# A nanobody against an exportin-2-like protein

The starting design is a nanobody that sits on a mostly helical patch of an exportin-2-like protein from Pentapetalae, possibly a single domain of it. All structures and outcomes here are computed predictions, untested by experiment.

Target sequence: MNWKHKDCAIYLVVSLSTKKAGTSNVSTDLVDVQSFFQSVIVPELQSSDVNGYPMLKADALKFFTMFRSQISKHVALQYLPDLVRFLTAESNVVHSYAASCIEKLLKDEGGRARYSSADIAPIFPIYTTS

Starting nanobody: QVQLVQSGGGLVQAGGSLRLSCAASVRDVSNYFYGWYRQAPGKQRELVADILISGDTDYADSGKGRFTISRDNAKNTVYLQMNRLKPEDTAVYYCHAVDAARRGDSAWGQGTQVTVSS

Co-folded model of the target and the binder:
């Protein structure tokens, strides 16, 4: 099982990365954030088993939240349904981190929406009503 | 399942212009998000521009005011118009597409070399 190695890698990146003074930017010396997100984080966000490996899920959600500004807007939005699905997790930590991630993804620093309804609606075709 | 075929790169003198194209292999791209990225040797791949379904665009500071992303849904194609090119713009450029309606269905183009000589 590689989940413990994966969790350790995510945890170290999150824990050892620090915000640079006066920015929301986090150090990239440890990893290529875009590449790490795609290869390490996305598989966990897309896992059908919201209750499997809750520590790993929580660390993946924390990564996404922390590095959201370094993930392209057109990429980040596609994972919103996965975040919503994690709200059903039995783990209170996974649920809370998913809720926080959704809030930070959808709102800018001023509390305004980062995405229009035209961008969100195709992601949730079942919930699109006139 | 979507395939992206890029064109339009090459060698250009500083101050020149290029238009990169990225054609998608699907019939309807109206639900697609697009981005252009670049990667210079020894550097991390970085976003250059993206365009959402709403038409909202975002640009990296390195190209703001010089680069324009656009889409032509009738031709299933996204473009990156690059003006006033500098040697620092030399990189392999990649287009990226995300199908908003089919979760997890994304693709990268094959890459196009852009070389700007002084």
């Amino acid at each position: 099982m590689n989940w413990k190695h994966k969790d350790c890698a995510i945890y170290l990146v999150v824990s050892l990365s620090t915000k640079k003074a006066g920015t929301s930017n986090v150090s990239t010396d440890l990893v290529d954030v875009q590449s790490f997100f795609q290869s390490v984080i996305v598989p966990e966000l897309q896992s059908s088993d919201v209750n499997g490996y809750p520590m790993l899920k929580a660390d993946a959600l924390k990564f996404f939240t922390m590095f959201r500004s370094q993930i392209s807007k057109h990429v980040a939005l596609q994972y919103l349904p996965d975040l919503v699905r994690f709200l059903t997790a039995e783990s209170n930590v996974v649920h809370s981190y998913a809720a926080s991630c959704i809030e930070k993804l959808l709102k800018d620093e001023g509390g305004r929406a980062r995405y229009s309804s035209a961008d969100i609606a195709p992601i949730f075709p079942i919930y699109t009503t006139s | 399942q979507v395939q992206l075929v890029q064109s339009g790169g090459g060698l250009v003198q500083a101050g020149g212009s290029l238009r990169l194209s990225c054609a998608a292999s699907v019939r309807d791209v109206s639900n697609y998000f697009y981005g252009w990225y670049r990667q210079a040797p020894g550097k991390q791949r970085e976003l250059v521009a993206d365009i959402l379904i709403s038409g909202d665009t975002d640009y990296a500071d390195s190209g703001k005011g010089r680069f324009t992303i656009s889409r032509d849904n009738a031709k299933n194609t996204v473009y990156l118009q690059m003006n006033r090119l500098k040697p620092e713009d030399t990189a392999v450029y990649y287009c990226h597409a995300v199908d908003a309606a089919r979760r997890g269905d994304s693709a990268w183009g094959q890459g196009t070399q852009v070389t700007v000589s002084s």

Numbering is sequential along each chain, not by an antibody scheme. The nanobody's Phe33, Tyr37, Asp50, Leu52 and His96 surround target His74. CDR2 also reaches target Asp119, while CDR3 lies along target Gln78, Pro81 and Asp82. Every substitution is in the nanobody, and each mutant is built on and compared with the baseline, the best design so far.

## The CDR loops from target His74 to Asp119

The first mutant is Ile53→His + Ser54→Thr + Val98→Ile + Arg103→Asn. Ile53 and Ser54 hydrogen-bond to target Asp119, Val98 rests on target Gln78, and Arg103 forms a salt bridge with target Asp82. The predicted outcome for target engagement is a large loss. No reliable pose emerges, so the cause cannot be located.

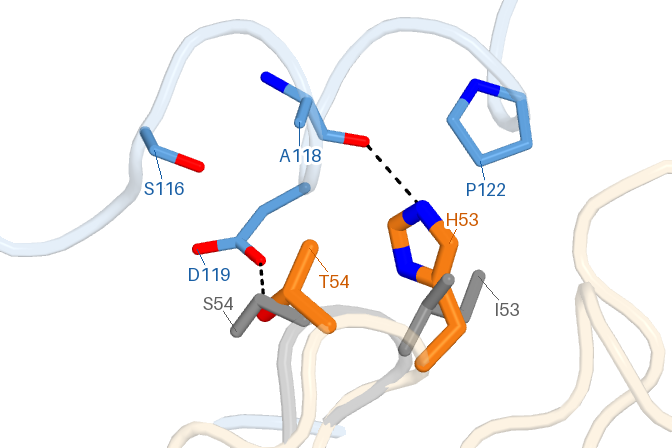
Ile53→His + Ser54→Thr near target Asp119 and Pro122, with old side chains gray, new ones orange and target residues blue. Only one of the repeated predictions is pictured each time, with dashes for its possible hydrogen bonds; a bond that most other predictions lack is treated as absent in the text.

Next comes Asp50→Tyr + Ser54→Trp + Val98→Ala + Ala101→Thr. Asp50 hydrogen-bonds to the target's His74 side chain and Lys73–His74 backbone, Ser54 and Val98 meet target Asp119 and Gln78, and Ala101 grazes target Pro122. On this prediction, binding would be much weaker. The mutant has no dependable placement, perhaps because bulky rings cannot take over from small polar groups.

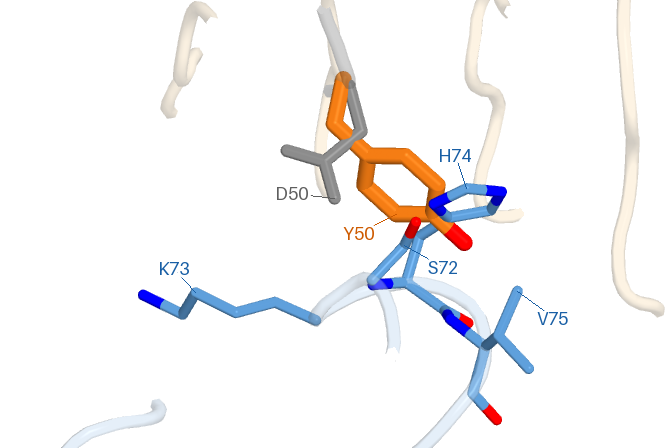
Asp50→Tyr, laid onto the baseline pose, beside target Lys73 and His74.

In Phe33→Val + Asp50→Arg + Val98→Glu + Ala100→Tyr, the outgoing Phe33 lies against target His74, Leu77, Asp119 and Ile123. Asp50 and Val98 contact target His74 and Gln78, and Ala100 just reaches target Pro122 and Ile123. The mutant is predicted to fall far below the baseline. Its pose is uncertain, though arginine is plausibly a poor stand-in for a short hydrogen-bond acceptor.

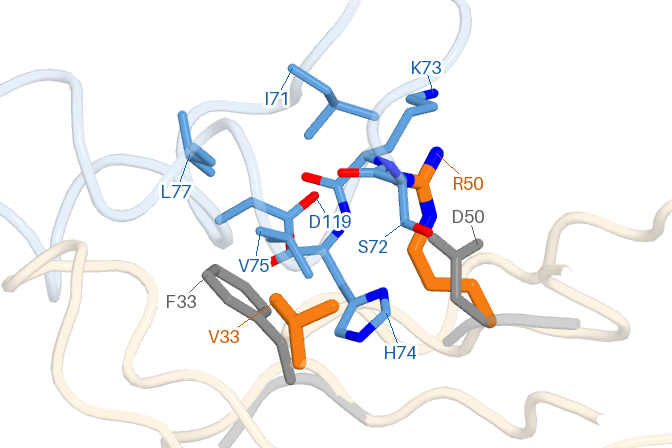
Asp50→Arg + Phe33→Val, laid onto the baseline pose, near target Lys73, His74 and Leu77.

Phe33→Ala + Tyr34→Trp + Ile53→Pro + Ala100→Leu removes the same broad Phe33 contact. Tyr34 and Ala100 only skim the target, while Ile53 touches target Pro122 and bonds to target Asp119 through its backbone. The model estimates that binding improves, and this mutant becomes the baseline.

Ala33 keeps only target His74, Trp34 remains marginal, and Pro53, lacking a backbone NH, barely reaches target Asp119. Leu100 now packs against target Leu77, Gln78 and Ile123. It may take over greasy surface that Phe33 vacates, but no substitution is tested alone.

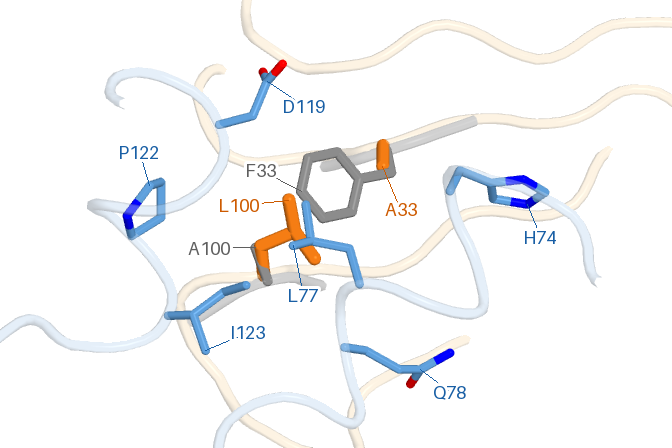
Ala100→Leu + Phe33→Ala among target His74, Leu77, Gln78 and Ile123.

## Around target Lys73 and His74

Asp50→Ala + Asp56→Glu + Asp58→Glu + Val98→Ala alters three acids. Asp50 holds target His74, Asp56 now pairs with target Lys73, and Asp58 brushes that lysine. Val98 sits on target Gln78. For modelled engagement, the result is a heavy loss.

Glu56 keeps the salt bridge and Glu58 gains a hydrogen bond to the target Lys73 backbone. However, both alanines barely reach the target, and the nanobody's Tyr37 loses a hydrogen bond to target Ser72. Losing the Asp50 network is a likely cause, consistent with both earlier mutants at that position.

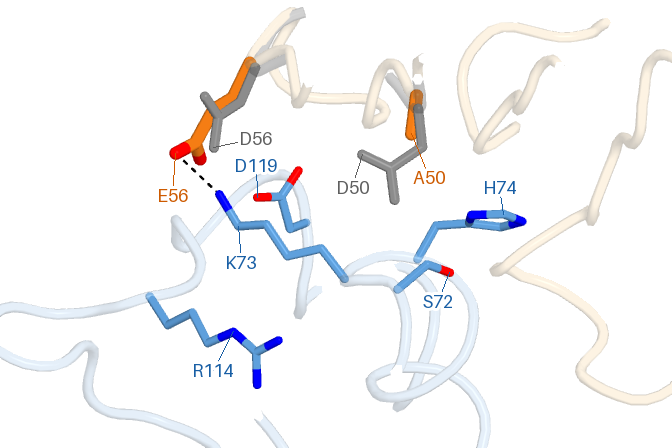
Asp56→Glu + Asp50→Ala near target Lys73, His74 and Asp119.

Leu52→Trp + Arg103→Lys replaces a leucine nestled among target Lys73, His74, Tyr115 and Asp119, and the arginine paired with target Asp82. Binding is expected to be far weaker. Lys103 retains the salt bridge and Trp52 reaches target Leu77, but the nanobody shifts, pulling its Asn31 off target Pro122 and its Tyr37 off target His74. The indole may be too large for the leucine's niche.

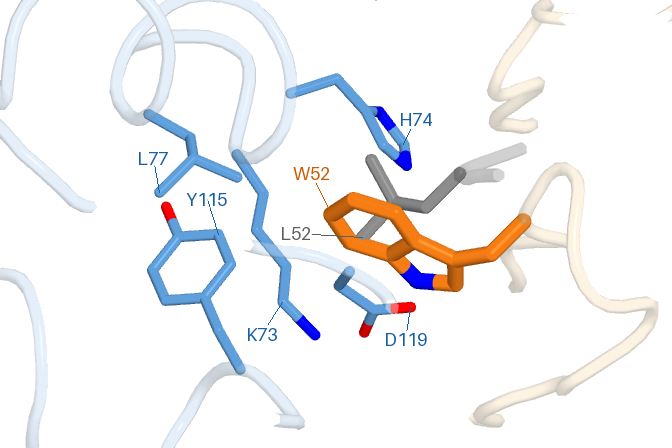
Leu52→Trp among target Lys73, His74, Leu77 and Tyr115.

In Trp34→Val + Pro53→His + Leu100→Tyr + Ala101→Trp, only Leu100 has substantial contacts to give up, with target Leu77, Gln78 and Ile123. The others graze target His74, Asp119 and Pro122, respectively. The prediction puts this mutant far behind the baseline. It has no trustworthy pose, and crowding by adjacent aromatics in CDR3 is only a guess.

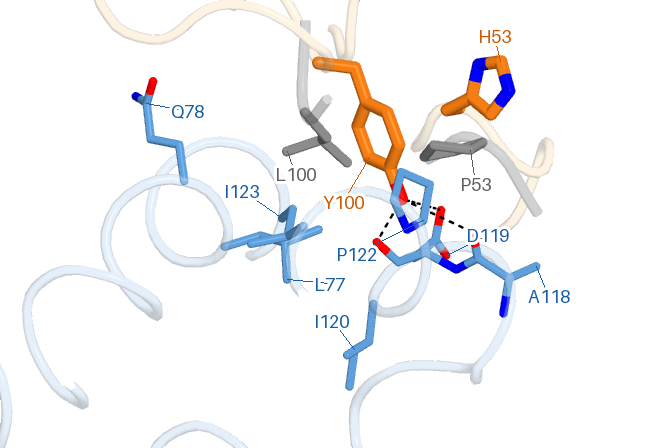
Leu100→Tyr + Pro53→His near target Leu77, Asp119 and Ile123.

Pro53→Asn + His96→Tyr changes a residue skimming target Asp119 and one hydrogen-bonded to target His74. The model estimates sharply diminished binding. Asn53 gains a hydrogen bond to the target Ala118 backbone, while Tyr96 merely rests against target His74. The lost histidine bond may matter more than the new one, although removing proline could also loosen CDR2.

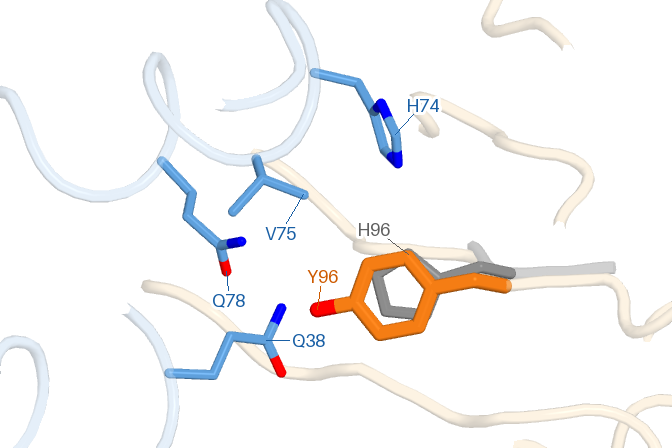
His96→Tyr beside target His74, Val75 and Gln78.

## The target's Tyr115–Ile123 stretch

In Leu52→Met + Asp56→Tyr + Leu100→Asn + Gly104→Ser, the leucines cover surfaces that include target Tyr115 and Ile123. Asp56 pairs with target Lys73 but lies near the like-charged target Asp119, and Gly104 brushes target Gln78. The computed effect on engagement is a loss.

Met52 keeps the leucine's partners, Tyr56 trades the salt bridge for packing on target Tyr115 and Ser116, and Ser104 makes no steady contact. Asn100 retains only target Ile123. Reduced hydrophobic cover and the missing salt bridge could both contribute.

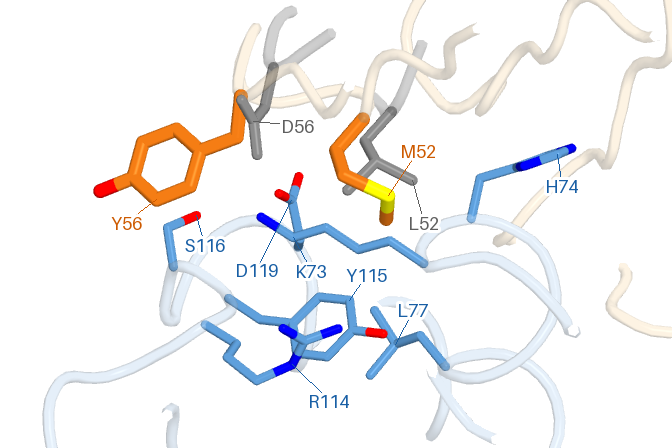
Leu52→Met + Asp56→Tyr near target Lys73, Tyr115 and Ser116.

Gly35→Thr + Ser54→Asn enlarges a glycine at the edge of target His74 and a serine whose backbone and hydroxyl both bond to target Asp119. On this prediction, binding would weaken greatly. No convincing pose results, and either site may lack room for a larger side chain.

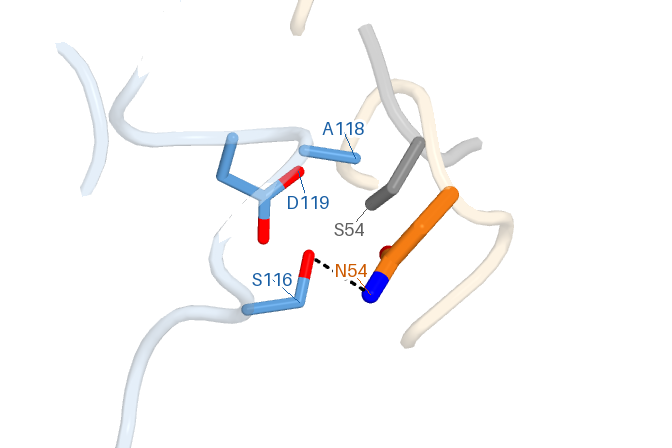
Ser54→Asn near target Ser116, Ala118 and Asp119.

Ala33→Ser + Ser54→Leu + Leu100→Tyr + Ala101→Val alters contacts with target His74, Asp119, Ile123 and Pro122, respectively. The mutant is predicted to underperform the baseline badly. Its placement is unresolved, but leucine cannot supply the serine's hydroxyl bond, and Tyr100 again appears in a poorly ranked mutant.

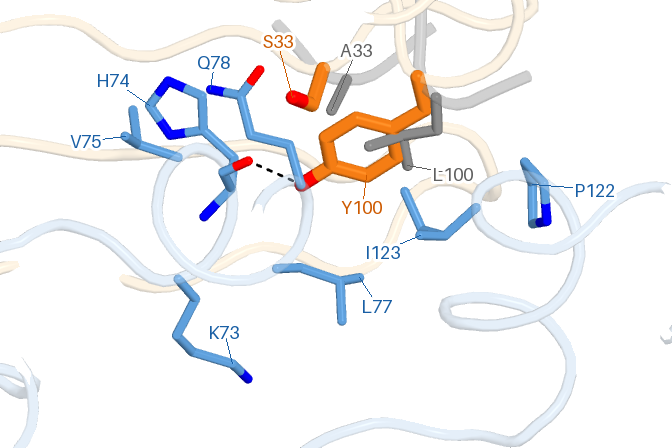
Leu100→Tyr + Ala33→Ser near target His74, Leu77 and Ile123.

## CDR3 at target Asp82, and the neighbouring loops

Arg103→Tyr + Ser106→Glu replaces an arginine that pairs with target Asp82 but sits close to positive target Arg85. Ser106 has no steady partner. The model estimates stronger binding, and both substitutions enter the baseline.

Tyr103 packs on target Pro81 and Asp82 and hydrogen-bonds to the latter, while Glu106 only grazes target Gln78. Tyrosine probably suits this mixed-charge site by offering a ring and a polar bond without repulsion, though Glu106 may contribute.

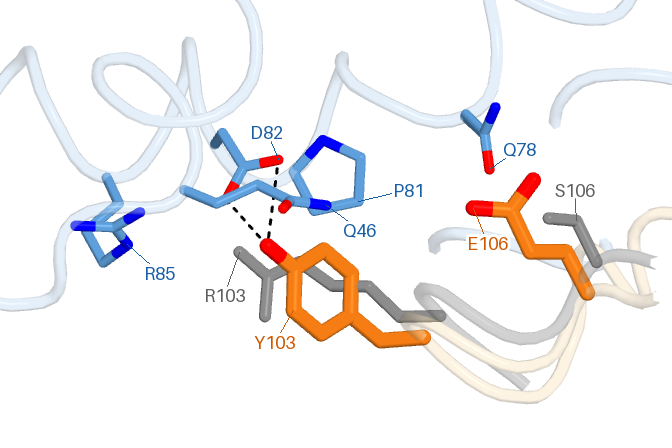
Arg103→Tyr + Ser106→Glu near target Gln78, Pro81, Asp82 and Arg85.

In Gly35→His + Leu52→Asn + His96→Thr + Ala101→Phe, the first three old residues all border target His74, by light contact, packing and a hydrogen bond, respectively. Ala101 skims target Pro122. Predicted engagement suffers a large loss. With no reliable pose, disruption around target His74 is a plausible but unconfirmed reason.

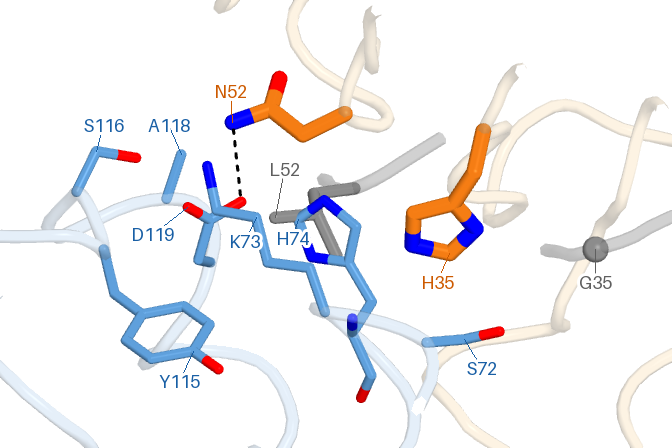
Leu52→Asn + Gly35→His near target Lys73, His74 and Tyr115.

Gly35→Pro + Ser54→Asp + Asp56→Gly + Tyr103→Phe affects the glycine beside target His74, two residues facing target Asp119, and the tyrosine bonded to target Asp82. Binding is expected to be much weaker. The pose is again uncertain. Asp54 would put acid against acid, and Phe103 lacks the hydroxyl, but their effects cannot be separated from the rest.

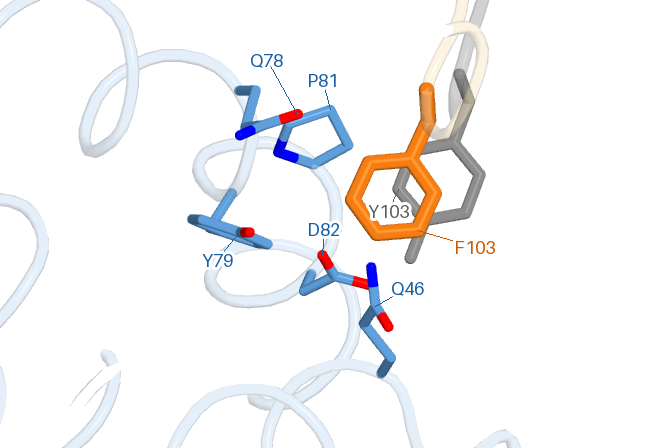
Tyr103→Phe, laid onto the baseline pose, near target Pro81 and Asp82.

## CDR1

Val29→Ser + Tyr32→Phe changes residues with no steady target contact. The mutant roughly matches the baseline in the prediction and is not carried forward. Neither new side chain engages the target, which probably explains the indifference.

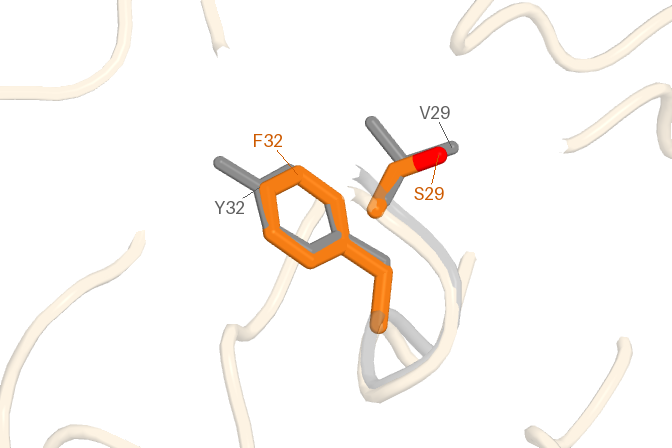
Val29→Ser + Tyr32→Phe, with no target residue close enough to draw.

Ala33→Leu + Trp34→Lys replaces an alanine resting on target His74 and a tryptophan just brushing it. The model estimates a steep drop in binding. Leu33 hardly reaches that histidine, Lys34 has no steady partner, and the pose shifts, taking framework Tyr37 and Leu47 off target Ser72. Leu33 might compete for space with Leu100, or Lys34 might unsettle the nanobody's own packing.

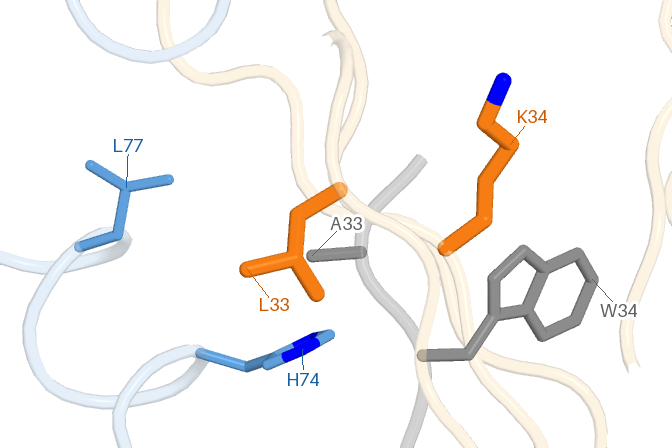
Ala33→Leu + Trp34→Lys near target His74 and Leu77.

## The resulting interface

The best design carries Phe33→Ala + Tyr34→Trp + Ile53→Pro + Ala100→Leu + Arg103→Tyr + Ser106→Glu. It is predicted to be far better than the start, with moderate confidence in its interface.

Final nanobody: QVQLVQSGGGLVQAGGSLRLSCAASVRDVSNYAWGWYRQAPGKQRELVADILPSGDTDYADSGKGRFTISRDNAKNTVYLQMNRLKPEDTAVYYCHAVDLARYGDEAWGQGTQVTVSS

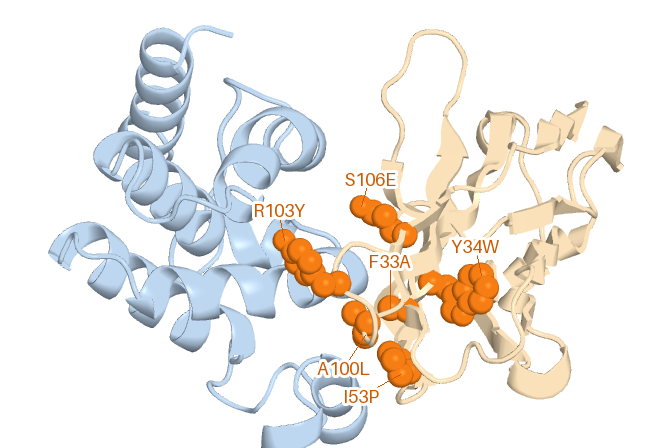
The whole final complex, with the target pale blue, the nanobody pale orange and side chains that differ from the start as orange spheres.

Because substitutions always come in groups, preferences at single positions are inferences. The predictions favor enclosing target His74 with hydrogen bonds from Asp50 and His96 and packing from Ala33, Tyr37 and Leu52. They favor a small hydroxyl at binder position 54 for target Asp119, and Val98 against target Gln78. Target Leu77 and Ile123 appear to suit a medium aliphatic side chain such as Leu100, paired with a small residue at 33. Target Pro81 and Asp82 suit a neutral, hydrogen-bonding aromatic such as Tyr103.

The predictions argue against replacing Asp50, Ser54 or His96, enlarging Gly35, or putting bulky rings at binder positions 52, 100 and 101. Conserving the hydrogen bonds to target His74 and Asp119 while improving CDR3 packing is the approach they favor most.